Designing a minibinder against a DinB-like protein

The target is a DinB-like domain-containing protein from a Chloroflexota bacterium, and the binder is a helical chain of 64 residues.

Target sequence: MNAVDVLMYGQREIESRIGRLRADDWVAIALGVWTTKDLVGHLGAFEARFADVLATFVGEPTVTDLLRVSPATFNDDQAAIRRDWPVDDVLSELRKAHERVMDFAARVAPDSWREVGTIPWYGPQYALDDLVAYTMYGHKREHAPQLQQVLERSGR

Starting binder: RLAFLDNIDREELRALVQWMRYRLAEGNEELVVDFFKRFLGEVLGEEKAKNVTEEDVKELFKEF

The site is mostly helical. It includes the target's aromatic Tyr9, Tyr126, Tyr134 and Tyr137, basic Arg12, Arg114 and Arg141, and acidic Asp129, Asp130 and Glu142. All structures and binding outcomes here come from computation, not experiment. Every change is made in the binder, on the best design so far.

Design 1. F35W + E42A alters helix 3, where Phe35 lies against target Ala133, Tyr134 and Tyr137, and Glu42 against target Arg141 and Glu142. Predicted binding rises sharply over the start, and both changes are kept. Trp35 retains the contacts and adds a hydrogen bond to the target's Ala133 backbone, which phenylalanine's ring cannot donate. Ala42 removes a negative charge beside target Glu142. Either may account for the gain.

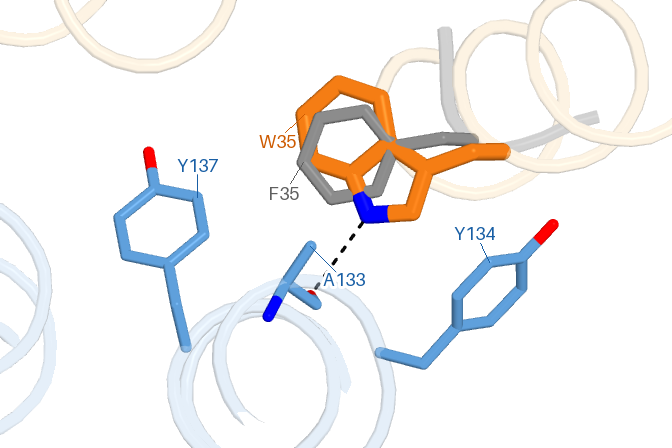
F35W beside target Ala133, Tyr134 and Tyr137, with the old side chain gray, the new one orange and target residues blue. Throughout, dashed lines are the polar contacts of just the one model drawn; a bond that most other predictions lack is treated as absent in the text.

Design 2. Consider D9S + A15V. Loop residue Asp9 forms a salt bridge with target Arg12, while Ala15 in helix 2 grazes target Met1, Asn2 and Val6. Relative to the best design so far, predicted affinity is greatly lowered. The binder cannot be placed reliably. Serine lacks the charge for the bridge, and branched valine may suit the helix poorly.

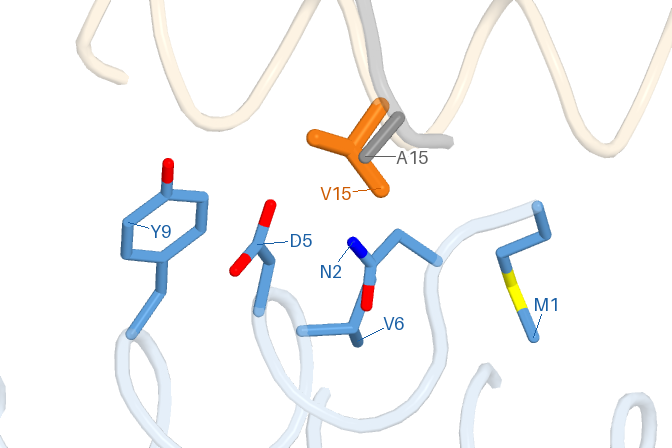
A15V near target Met1, Asn2, Val6 and Tyr9.

Design 3. D9T + R38N replaces the same Asp9, along with Arg38, which rests on target Tyr134 from helix 3. The model says the pair severely weakens the interface. No dependable arrangement emerges. The lost charge at position 9 is again a suspect, but asparagine may also be too short to cover the tyrosine.

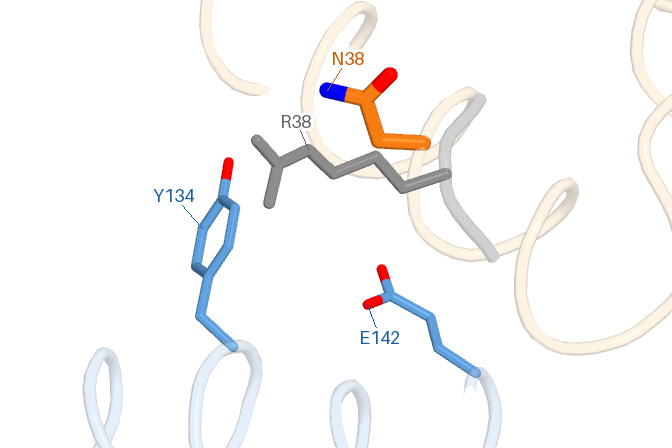
R38N overlaid on the earlier pose, with target Tyr134 and Glu142.

Design 4. Y22E + W35I exchanges Tyr22, which meets target Arg114 from helix 2, and Trp35, which spans target Ala133, Tyr134 and Tyr137. Predicted binding is far down. The binder's position is uncertain. Both aromatic surfaces are gone, and isoleucine has no side-chain donor for the target backbone.

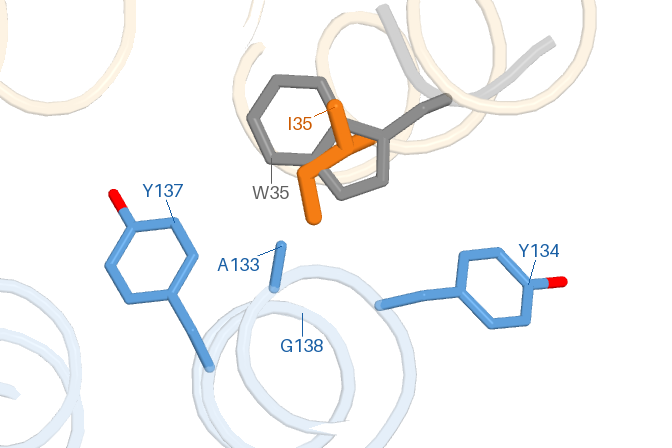
W35I with target Ala133, Tyr134, Tyr137 and Gly138.

Design 5. Consider Q18L + R23Y in helix 2. Gln18 brushes target Met1 and Asn2, and Arg23 pairs with target Asp130. Expected affinity falls steeply. The model finds no convincing fit. Losing the positive charge opposite the aspartate is a plausible cause, although Leu18 may contribute.

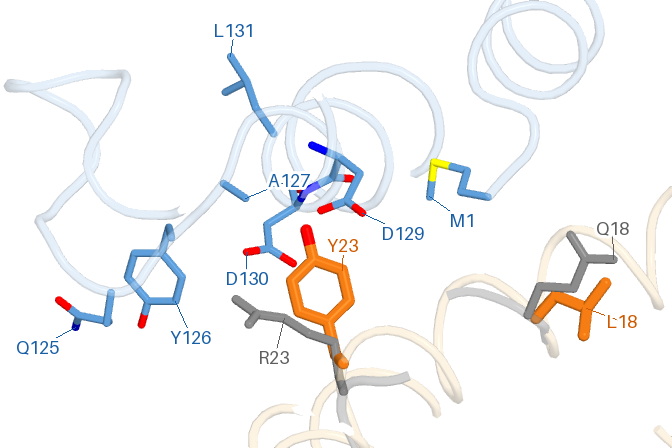
R23Y and Q18L overlaid on the earlier pose, with target Met1, Asp129 and Asp130.

Design 6. W19H + A42W changes Trp19 in helix 2, which hydrogen-bonds to target Asp130 and covers Met1, Asp129, Ala133 and Tyr134, and Ala42, beside target Arg141 and Glu142. The modelled interface becomes much weaker. His19 keeps the hydrogen bond but no longer reaches target Ala133, and Trp42 extends to target Gly138. Binder Leu31 and Asp34 lose target Tyr134, suggesting that the redistributed bulk unseats helix 3.

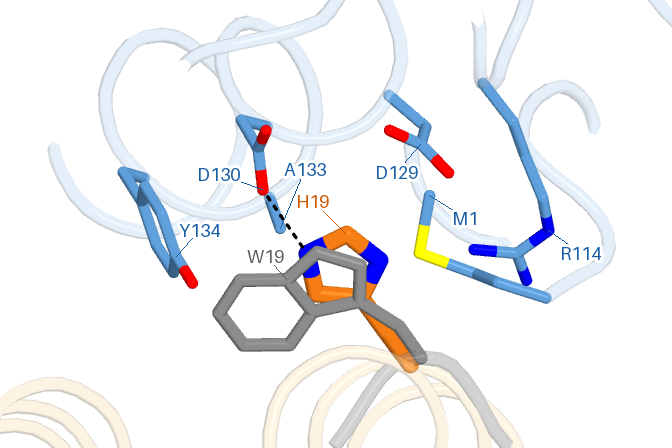
W19H among target Met1, Asp129, Asp130, Ala133 and Tyr134.

Design 7. N28M + D34N involves loop residue Asn28, which has no lasting target contact, and Asp34 in helix 3, which hydrogen-bonds to target Tyr134. Predicted binding goes up substantially, and this becomes the best design so far. Met28 settles against target Tyr126, while Asn34 preserves the hydrogen bond without a charge. Both the added nonpolar contact and reduced negative charge near an acidic surface could help.

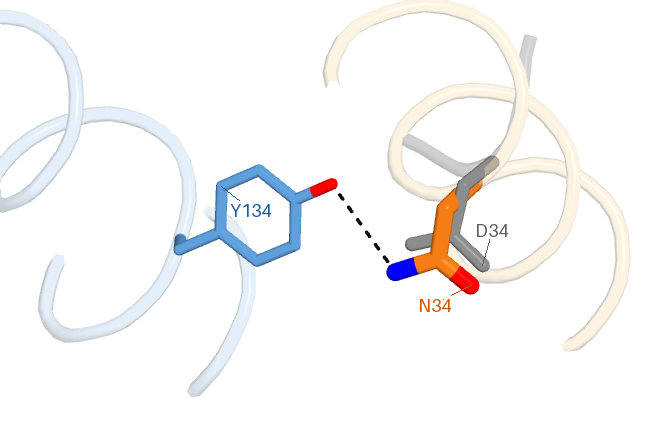
D34N beside target Tyr134.

Design 8. Consider Y22H + M28F. Tyr22 now lies against target Arg114 and Asp129, hydrogen-bonding to the latter, and Met28 touches target Tyr126. Computed affinity is greatly reduced. His22 retains only target Arg114, and Phe28 trades target Tyr126 for Gln125. Histidine probably lacks the reach, and a rigid ring may fit less readily than flexible methionine.

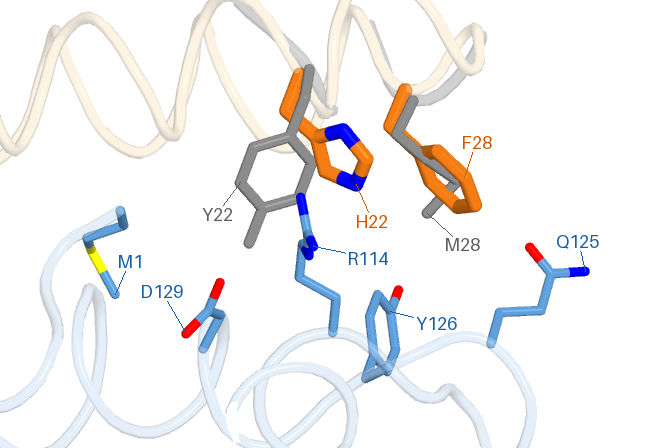
Y22H and M28F with target Arg114, Gln125, Tyr126 and Asp129.

Design 9. R23M + R38K replaces Arg23, which engages target Asp130 and the Gln125 backbone, and Arg38, which lies on target Tyr134 and now forms a salt bridge with Glu142. The model indicates a far weaker interface. It gives no trustworthy placement. Methionine cannot reproduce arginine's polar bonds, and lysine keeps the charge but lacks the flat group suited to an aromatic ring.

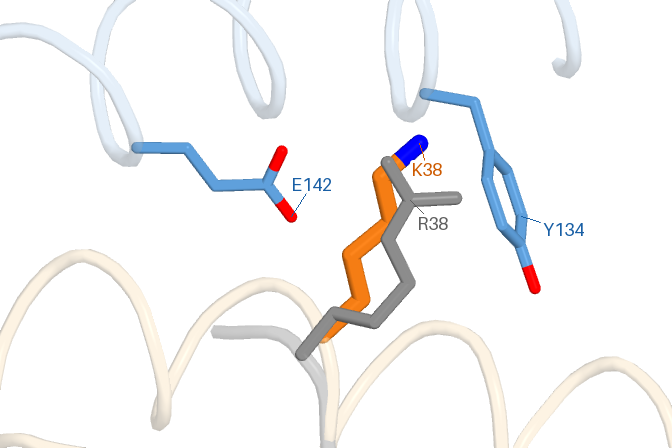
R38K overlaid on the earlier pose, with target Tyr134 and Glu142.

Design 10. L16Q + R23Q alters that same Arg23 and Leu16, which nestles against target Val6 and Tyr137 from helix 2. Predicted binding drops sharply. The binder adopts a different pose, with Gln16 reaching target Leu67 and Trp121, and Gln23 bonding to the target's Trp121 backbone. Removing a hydrophobic anchor and a salt bridge together probably undermines the original fit.

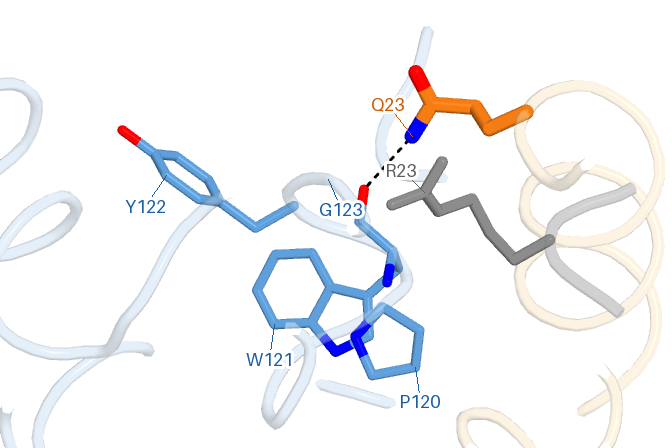
R23Q near target Pro120, Trp121 and Tyr122, with the old binder overlaid on the new pose.

Design 11. Consider W19Y + W35F. The tryptophans flank target Ala133 and Tyr134, with Trp19 hydrogen-bonded to target Asp130 and Trp35 to the target's Ala133 backbone. Expected affinity is much lower. Tyr19 shifts toward target Asn2, Ala3 and Val6 and bonds to Asp129 instead. Phe35 loses the side-chain hydrogen bond, and binder Met28 and Leu31 leave target Tyr126. Smaller rings apparently hold the arrangement less well.

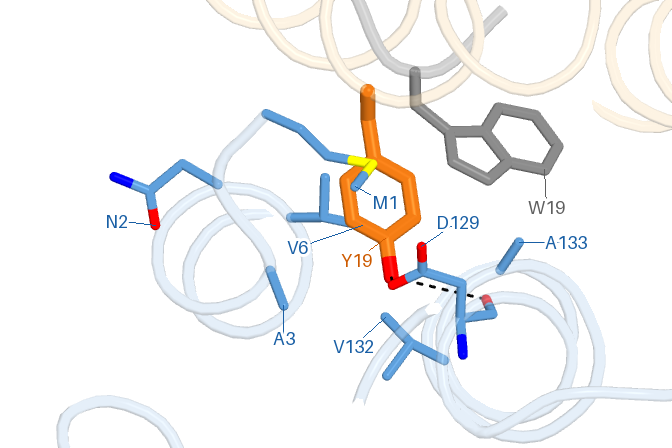
W19Y near target Asn2, Ala3, Val6 and Asp129, with the old binder overlaid on the new pose.

Design 12. Y22F + R23H changes the neighbors that engage target Asp129 and Asp130, respectively. According to the model, the interface weakens greatly. No credible pose results. Phenylalanine lacks tyrosine's hydroxyl, and histidine is shorter than arginine and mostly neutral, so both aspartates probably lose their partners.

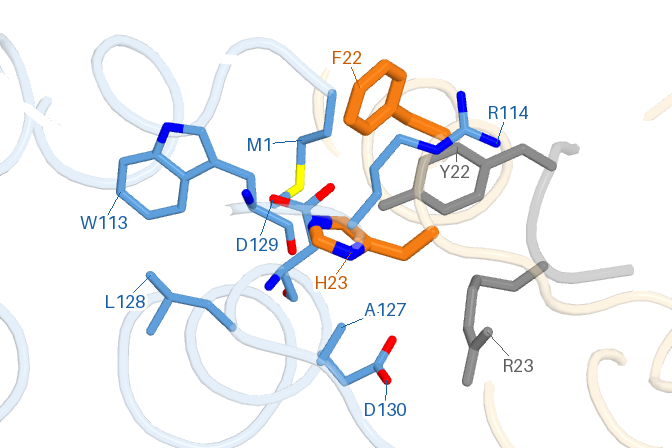
R23H and Y22F overlaid on the earlier pose, with target Arg114, Asp129 and Asp130.

Design 13. D9E + Y22D replaces Asp9, paired with target Arg12, and Tyr22, which contacts target Arg114 and Asp129. Predicted binding is down. Glu9 maintains its salt bridge and Asp22 forms one with target Arg114, but binder positions 19 and 22 both lose target Asp129. The new bridge seems insufficient to replace the tyrosine, perhaps because it puts an acid near another acid.

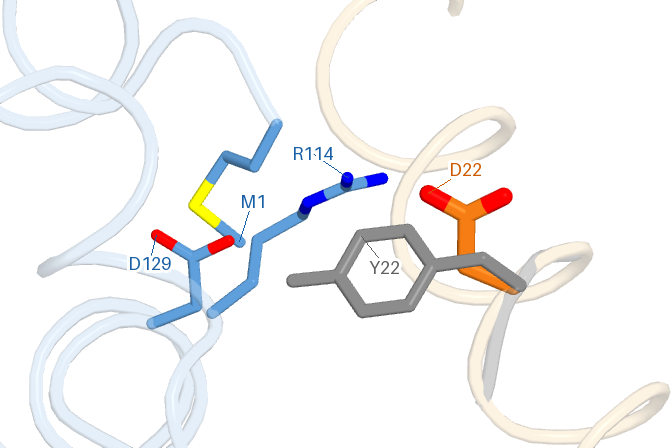
Y22D with target Met1, Arg114 and Asp129.

Design 14. Consider E12R + A15R. Binder Glu12 forms salt bridges with target Arg12 and Arg141, hydrogen-bonds to Tyr137 and touches Tyr9, despite target Glu13 nearby. Binder Ala15 skims target Met1 and Val6. Computed affinity falls heavily. The complex has no reliable geometry. Reversing the charge opposite the target's arginines likely causes repulsion, and Arg15 may add crowding.

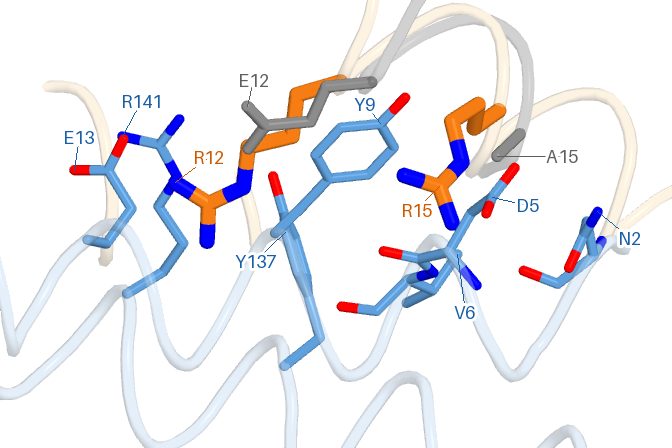
E12R and A15R overlaid on the earlier pose, with target Val6, Tyr9, Tyr137 and Arg141.

Design 15. M28F + L31E changes Met28, against target Tyr126, and Leu31 in helix 3, against target Tyr126 and Tyr134. The model predicts a much weaker interface. Phe28 again moves to target Gln125. Glu31 hydrogen-bonds to target Tyr134, but binder Asn34 loses its bond there and Trp35 its packing with target Ala133. Placing a charge between aromatic rings is probably costly, though Phe28 may share the blame.

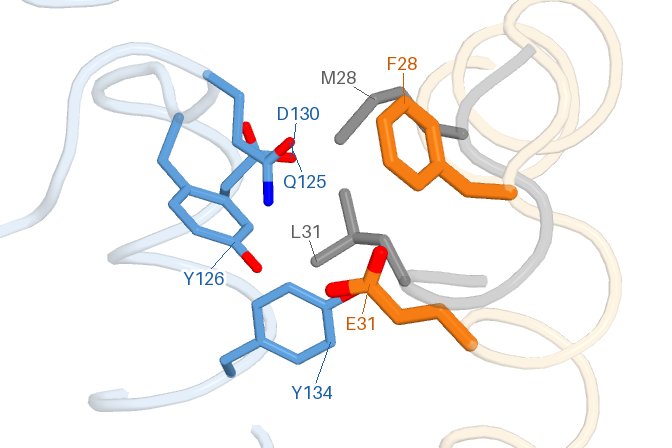
L31E and M28F with target Gln125, Tyr126 and Tyr134.

Design 16. E12T + M28R removes Glu12 from between target Arg12 and Arg141, and Met28 from target Tyr126. Predicted binding is far lower. Thr12 touches target Val6 and Tyr137 without salt bridges, and Arg28 bonds to the target's Gln125 backbone, which binder Arg23 releases. Binder Asp9 also loses target Arg12. New contacts from binder Asn7, Asp9 and Glu11 apparently cannot offset the lost charge pairing.

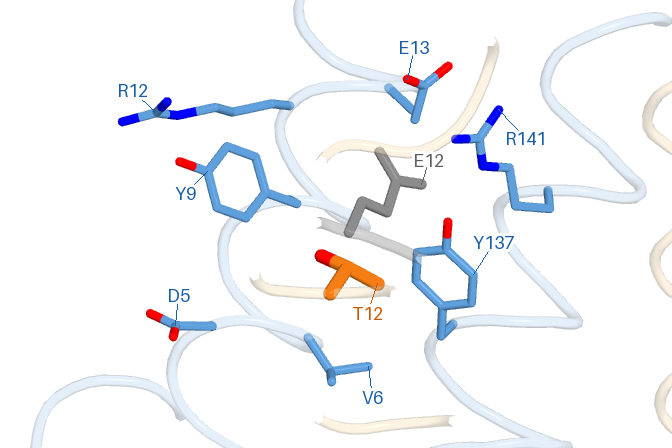
E12T with target Val6, Arg12, Tyr137 and Arg141.

Design 17. Consider Q18D + E54L. Gln18 lightly contacts target Met1 and Asn2, while Glu54 in helix 4 has no persistent target contact. Predicted affinity is raised, and both changes are carried forward. Asp18 only grazes target Met1, Leu54 stays off the interface, and binder Ile8 gains contact with target Arg141. The contacts do not clearly explain the improvement.

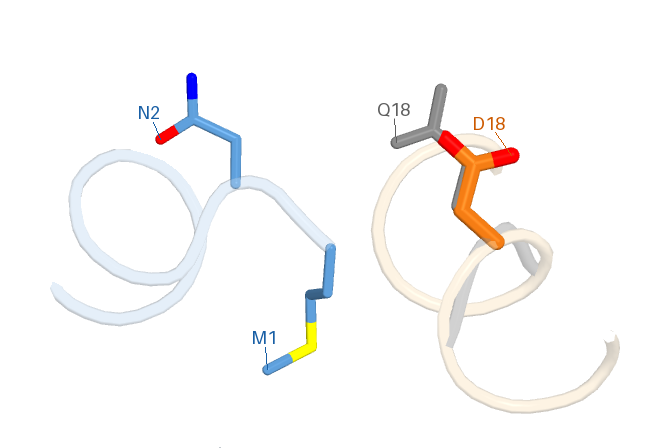
Q18D near target Met1 and Asn2.

Design 18. Y22E + N34I replaces Tyr22 and Asn34, which hydrogen-bond to target Asp129 and Tyr134, respectively. The modelled interface is severely weakened. The binder's placement becomes doubtful. Glutamate may repel the aspartate, and isoleucine's side chain cannot bond to the tyrosine hydroxyl.

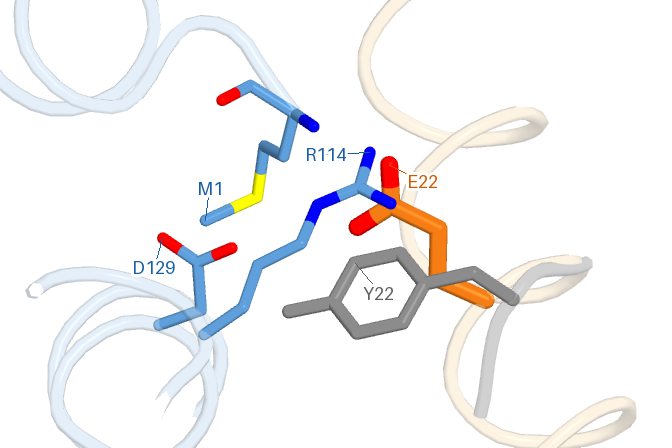
Y22E overlaid on the earlier pose, with target Met1, Arg114 and Asp129.

Design 17 is the best overall, combining F35W + E42A + N28M + D34N + Q18D + E54L. Its interface is modelled with confidence, and its predicted binding is far stronger than that of the start.

Final binder: RLAFLDNIDREELRALVDWMRYRLAEGMEELVVNWFKRFLGAVLGEEKAKNVTLEDVKELFKEF

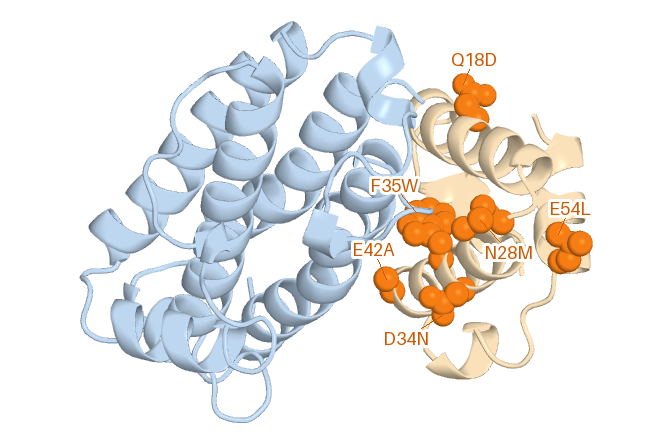
The final complex, with the target pale blue, the binder pale orange and side chains that differ from the start as orange spheres.

Because changes come in pairs, each position's preference remains an inference. The predictions favor a nonpolar core with hydrogen-bonding rings: binder Trp19 and Trp35 around target Ala133 and Tyr134, Leu16 and Phe39 against target Tyr137, and Leu31 and flexible Met28 against target Tyr126. Around this core they favor matched polar partners: acids at binder positions 9 and 12 for target Arg12 and Arg141, tyrosine at 22 for target Asp129, and arginines at 23 and 38 for target Asp130 and Glu142. A neutral hydrogen-bonding side chain at 34 and a small one at 42 suit helix 3. The predictions weigh against shrinking the tryptophans, replacing Tyr22, removing or reversing the paired charges, and putting polar side chains at binder positions 16 or 31.